Tuning a minibinder against bacterial arsenate reductase

The starting design was a 70-residue minibinder that laid two helices against a bacterial arsenate reductase. All structures and binding outcomes here were computed, and none was measured in an experiment.

Target sequence: MSMQLICTKTCGTCRKAVALLEDKGIAFEYREYRKDPLSKEELLDVLRKLGVGPREVLRTRDANKLGLRGDESDAELIDLMAEHPMLLQRPIGIVGEKAALGRPPEALLEIV

Starting binder sequence: HHHHHQQEAEEEKRATREYLREMARRLRRLAAAGERGSRRYRRLRRFRRNFARAARREGAWTDEEERQQQ

Predicted complex (target, then binder):
Amino acid sequence: MSMQLICTKTCGTCRKAVALLEDKGIAFEYREYRKDPLSKEELLDVLRKLGVGPREVLRTRDANKLGLRGDESDAELIDLMAEHPMLLQRPIGIVGEKAALGRPPEALLEIV
Amino acid sequence: HHHHHQQEAEEEKRATREYLREMARRLRRLAAAGERGSRRYRRLRRFRRNFARAARREGAWTDEEERQQQ
């Protein structure tokens, strides 16, 4: 069963995750989410599989740079993250009904 | 080890520049579609302004680069 790996080229942790999966011989499909963004439906599905709300996968430094004040509702954050993919924390691995945030990258091994 | 931190910092600066340019392109597309007065346009313009200001503070964006987006 192949992992979908949600990553972006400029992310160092993503590169470490790719290297780890390759070293372990784990097949994955790379999704460059800045060029192929998650839809709102896909984001909701990822959050459900991760078992977390959107704030737990929000890149707060980038949110602060955009001027978000920290009082946004979950619904507002989901809309903003769909519109601004830069706000999504990465890497994220998905295998079937399981997902993991790859921070550290080794967390990805737990859903294989 | 210092090389890894510098490399990551430069990569983040490149990502910042790419994002600022992308937001400028979206604003131009919305303007071309007659949306300059819309809530979507105003919000995106505000977001981009804020992000550019933060990027300038971090040395990732310059006034010259900003003028080139006008």

On the binder's first helix, E11 and E12 formed salt bridges with target R15 and R59, A15 rested on target T10, and Y19 lay against target L66, H84 and M86. On the second, F47, N50 and F51 gathered around target L66, flanked by salt bridges from R43 to target E83 and from E58 to target R61 and K65. Each candidate was made from, and compared with, the best design so far, called the template. All mutations were in the binder.

1. M23F changed a methionine that grazed target L66 and H84, and F51H changed a ring lying against target D62, K65 and L66. Predicted binding was greatly reduced, and no reliable complex emerged. Histidine may have been too polar to cover L66, although added bulk at position 23 could also have been responsible.

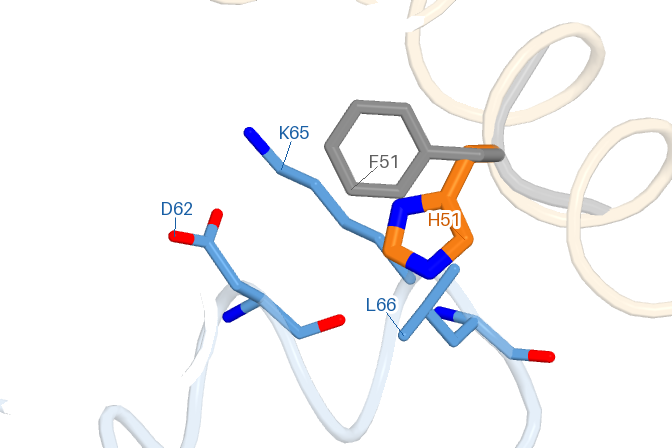
F51H is overlaid on the template's pose near target D62, K65 and L66, with the old side chain gray, the new one orange and target residues blue. Here and below, any dashes link polar atoms that lie close in one sampled model; the text counts only contacts that most of the models share.

2. E11I replaced the acid paired with target R15, and Y19F took the hydroxyl from a tyrosine hydrogen-bonded to target H84. The pair sharply reduced predicted binding and left the binder's placement uncertain. Each mutation removed a polar group with a target partner, so either loss could have mattered.

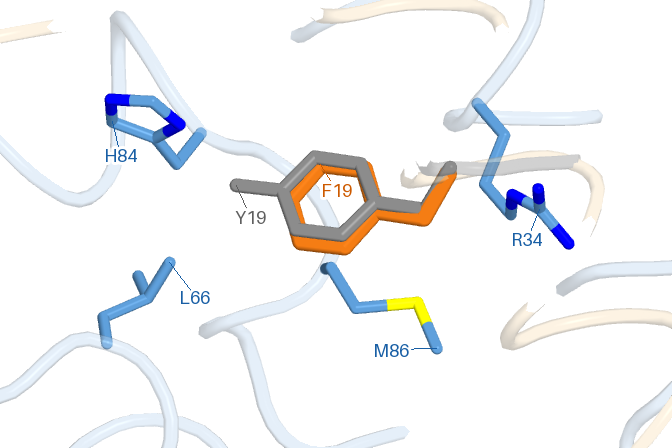
Y19F is overlaid on the template's pose among target R34, L66, H84 and M86.

3. E11D shortened the partner of target R15, A15E put an acid beside target T10, and R26E replaced an arginine hydrogen-bonded to the backbone of target E83. Predicted binding improved, and this candidate became the template. D11 kept its salt bridge, while E15 hydrogen-bonded to target T10 and paired with target R34 and R90. E26 had no lasting partner, but binder E22 and R40 gained bridges to target R34 and E83, respectively. An acid reaching two arginines offered the likeliest explanation, though A15E was not tried alone.

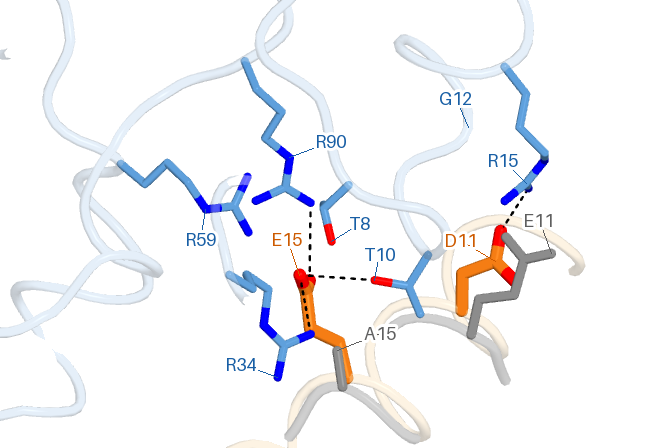
A15E and E11D are shown with target T10, R15, R34, R59 and R90.

4. E22Y and R43N removed charges paired with target R34 and E83, while N50M replaced an amide hydrogen-bonded to the backbone of target L66. Predicted binding was much reduced, with no dependable pose. Giving up polar links on both helices at once may have been too costly.

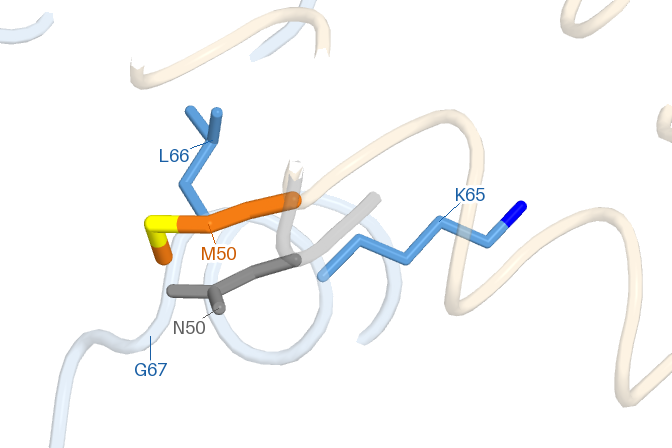
N50M is shown beside target K65, L66 and G67.

5. Y19M replaced the tyrosine touching target H84 and M86, and R40P replaced a partner of target E83. A large reduction in predicted binding followed, and the binder could not be placed reliably. Proline lacks a backbone NH and may have disturbed the second helix, while methionine offered no substitute for the tyrosine hydroxyl.

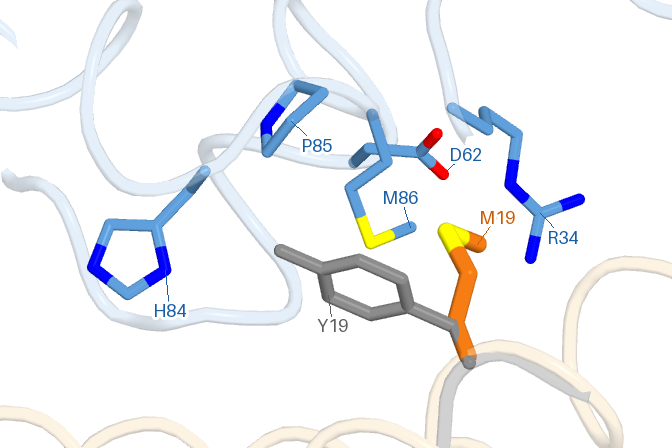
Y19M is overlaid on the template's pose near target R34, D62, H84 and M86.

6. F47Y added a hydroxyl to the ring against target L66, L80 and H84, and F51L replaced the ring against target D62, K65, L66 and M86. Predicted binding was reduced. Y47 kept its neighbors and also touched target L68, but L51 lost the D62 contact and a backbone hydrogen bond to K65. Binder E18 and E22 also lost bridges to target R34. Leucine may have filled this site less well than a flat ring.

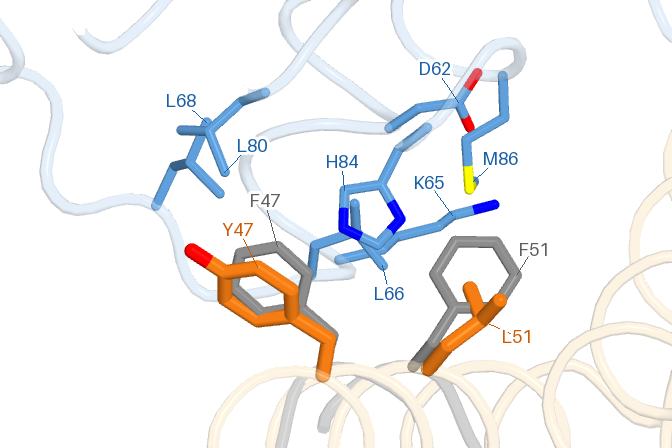
F47Y and F51L are shown with target D62, K65, L66, L68, L80, H84 and M86.

7. E18V removed an acid paired with target R34, and A54R enlarged a residue resting on target K65. This candidate's predicted binding was severely reduced, and its pose was unresolved. Both mutations made the binder more positive opposite basic target residues, which plausibly worked against association.

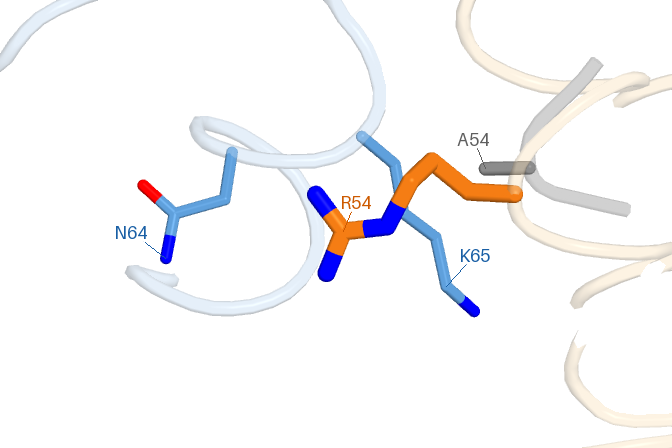
A54R is shown next to target N64 and K65.

8. F47Y was combined with F51I, again changing both rings around target L66. Predicted binding was greatly reduced, with no trustworthy arrangement of the chains. Only position 51 distinguished this from candidate 6, so isoleucine fared worse there than leucine, perhaps because branching close to the backbone suits a helix poorly.

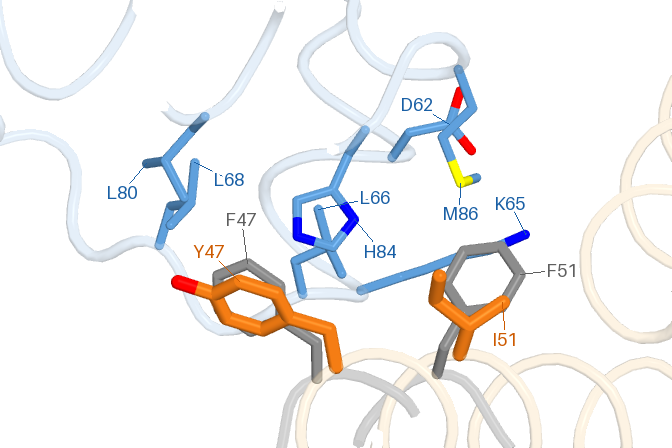
F47Y and F51I are shown with target D62, K65, L66, L68, L80, H84 and M86.

9. Y19F altered the hydrogen-bond partner of target H84, and E22F replaced an acid paired with target R34. Together they strongly reduced predicted binding, and no clear pose remained. As in candidate 2, lost polar contacts were a plausible cause, but the share due to Y19F could not be separated.

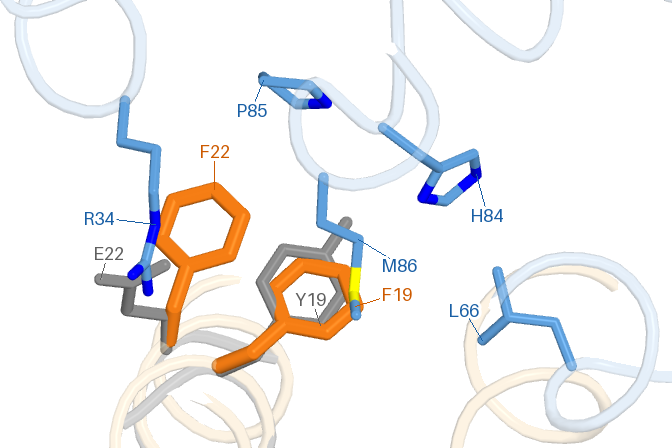
Y19F and E22F are overlaid on the template's pose near target R34, L66, H84 and M86.

10. D11E lengthened the partner of target R15, E15A removed the acid engaging target T10, R34 and R90, and E26Q changed a residue without a steady contact. Predicted binding was reduced by a wide margin. E11 still reached R15, but A15 only brushed T10 and R34, the binder shifted, and its E18 and E22 let go of R34. This supported the idea that E15 anchored the first helix.

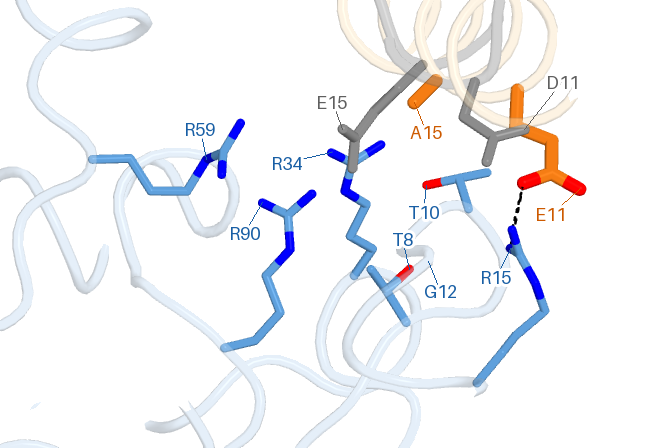
E15A and D11E are shown with target T10, R15, R34, R59 and R90.

11. D11E, opposite target R15, came with M23Q, at a position lacking a regular partner, and A54Y, against target K65. The result was a steep reduction in predicted binding and an uncertain pose. Tyrosine may have crowded K65, though no contacts were available to confirm this.

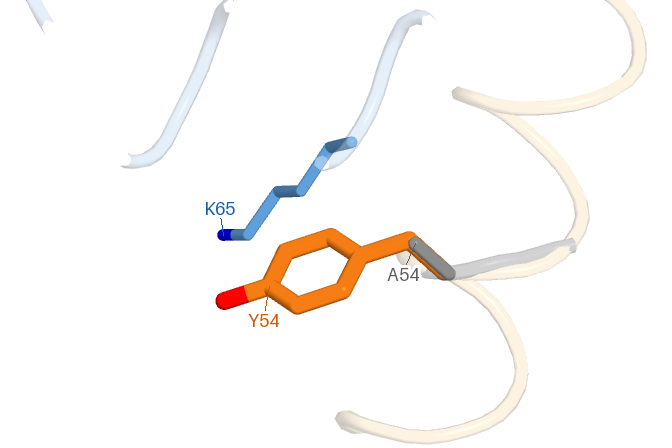
A54Y is overlaid on the template's pose beside target K65.

12. D11E again changed the partner of target R15, T16D altered a residue with no persistent contact, and A54G removed the methyl group on target K65. Predicted binding was greatly reduced, and the chains found no convincing fit. Glycine and aspartate both tend to weaken helices, which offered one possible reason.

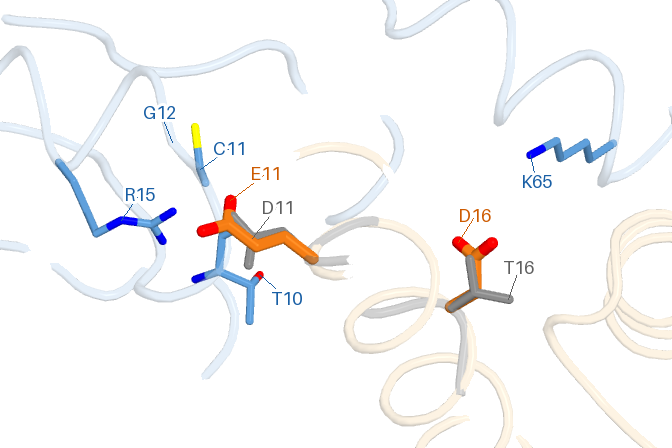
D11E and T16D are overlaid on the template's pose near target T10, G12, R15 and K65.

13. E18I replaced a partner of target R34, and N50H replaced the amide bonded to the backbone of target L66. These mutations reduced predicted binding. I18 only skimmed target T10 and R34, while H50 lay against target L66 and G67 without the hydrogen bond. Simple packing apparently did not repay the lost polar interactions.

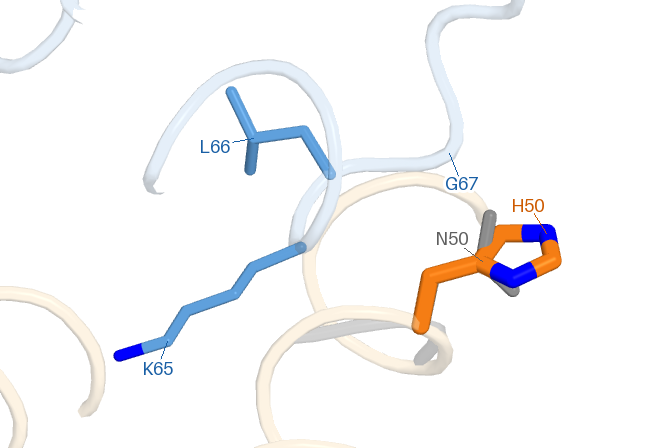
N50H is shown beside target K65, L66 and G67.

14. T16A changed a residue without a stable partner, and F51Y added a hydroxyl to the ring against target D62, K65, L66 and M86. Predicted binding improved, and both mutations entered the template. Y51 kept the backbone hydrogen bond to K65 and gained a hydrogen bond to D62. Binder Y19 picked up target L66, although E18 lost its bridge to target R34. Tyrosine probably helped by adding a donor while preserving the ring, and A16, still without a contact, may have steadied its helix.

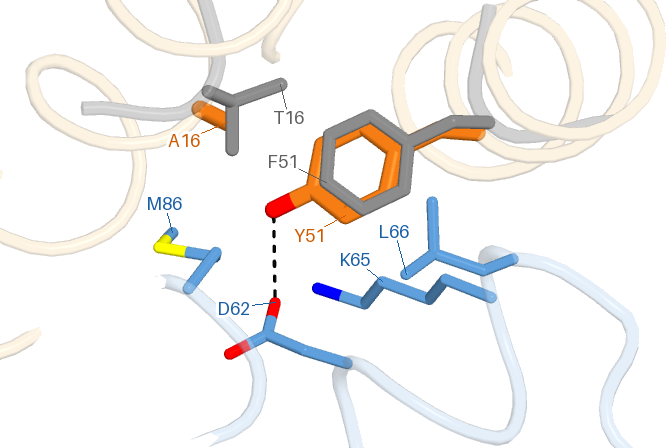
F51Y and T16A are shown with target D62, K65, L66 and M86.

15. E22Q neutralized a partner of target R34, F47H replaced the ring against target L66, L68, L80 and H84, and Y51F removed the hydroxyl bonded to target D62. Predicted binding was sharply reduced, leaving no credible pose. Earlier templates had tolerated F51, so suspicion also fell on the lost charge and on placing a polar histidine among leucines.

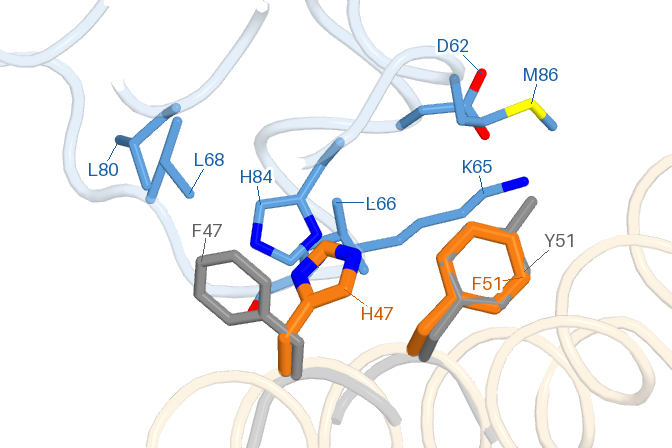
Y51F and F47H are overlaid on the template's pose near target D62, K65, L66, L68, L80 and H84.

16. A9E put an acid where alanine had made no lasting contact, and Y19N shrank a residue lying on target L66 and M86. Predicted binding improved, making this the new template. E9 paired with target R61, while N19 hydrogen-bonded to target R34 and still touched M86. Binder E12 took over a bridge to target R59 from E15, though it also came near the like-charged target D62. The ring at position 19 was thus dispensable here, and either new link to an arginine could have explained the gain.

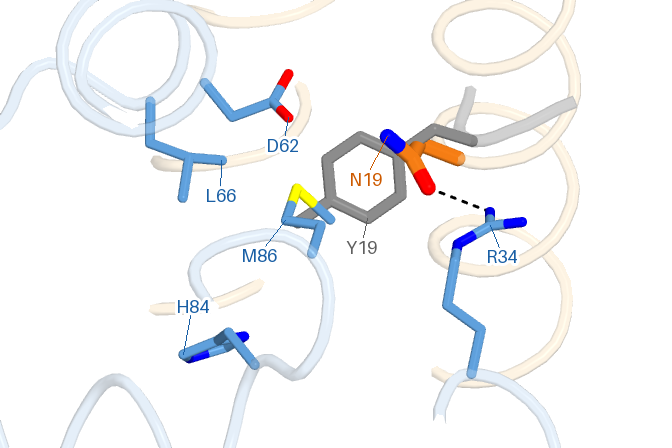
Y19N is shown among target R34, D62, L66, H84 and M86.

17. E12K reversed the charge paired with target R59, E15H replaced the acid held by target T10, R34 and R90, and A16L enlarged a residue just reaching target K65. Predicted binding was greatly reduced, and the pose became unreliable. Losing two acids and adding a lysine probably spoiled the match with this arginine-rich surface.

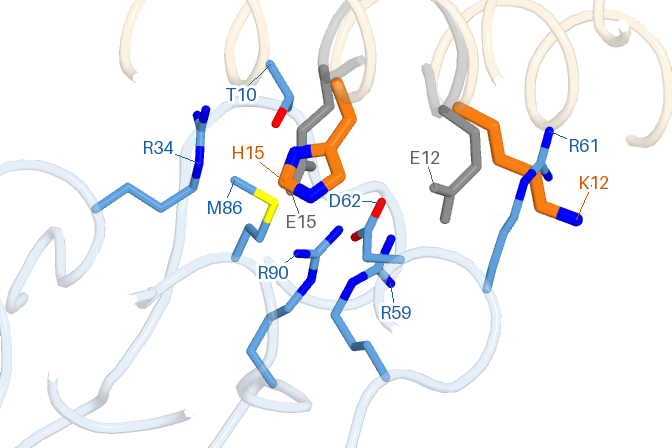
E15H and E12K are overlaid on the template's pose near target T10, R34, R59, R61 and R90.

Candidate 16 was the best design overall, carrying A9E, E11D, A15E, T16A, Y19N, R26E and F51Y. Its predicted binding was greatly improved over the start, and its interface was modelled with confidence.

Final binder sequence: HHHHHQQEEEDEKREARENLREMARELRRLAAAGERGSRRYRRLRRFRRNYARAARREGAWTDEEERQQQ

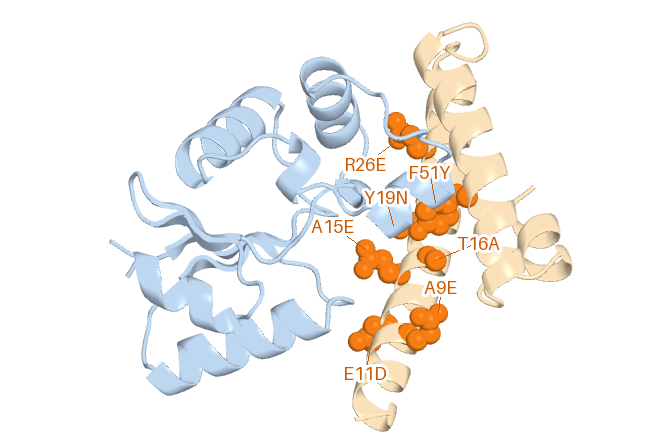
The final complex is shown with the target pale blue, the binder pale orange and the side chains that differ from the start as orange spheres.

Because mutations always came in groups, preferences at single positions remained inferences. On the binder's first helix, the predictions favored acids facing the target's basic residues: E9 with R61, D11 with R15, E12 with R59, E18 with R34, E22 with K35, and especially E15 with R34 and R90. Position 19 appeared to suit a side chain able to hydrogen-bond, such as asparagine or tyrosine.

On the second helix, the predictions favored a nonpolar ring at 47 against target L66, L68 and L80, asparagine at 50 for the L66 backbone, and tyrosine at 51 to cover L66 and bond to target D62. Around these, the best design kept a small alanine at 54 against target K65, arginines at 40 and 43 for target E83, and an acid at 58 for target R61 and K65. The predictions disfavored combinations that removed the first helix's interface acids, put histidine or aliphatic residues in place of the second helix's contact rings, enlarged position 54, or brought proline or glycine into that helix.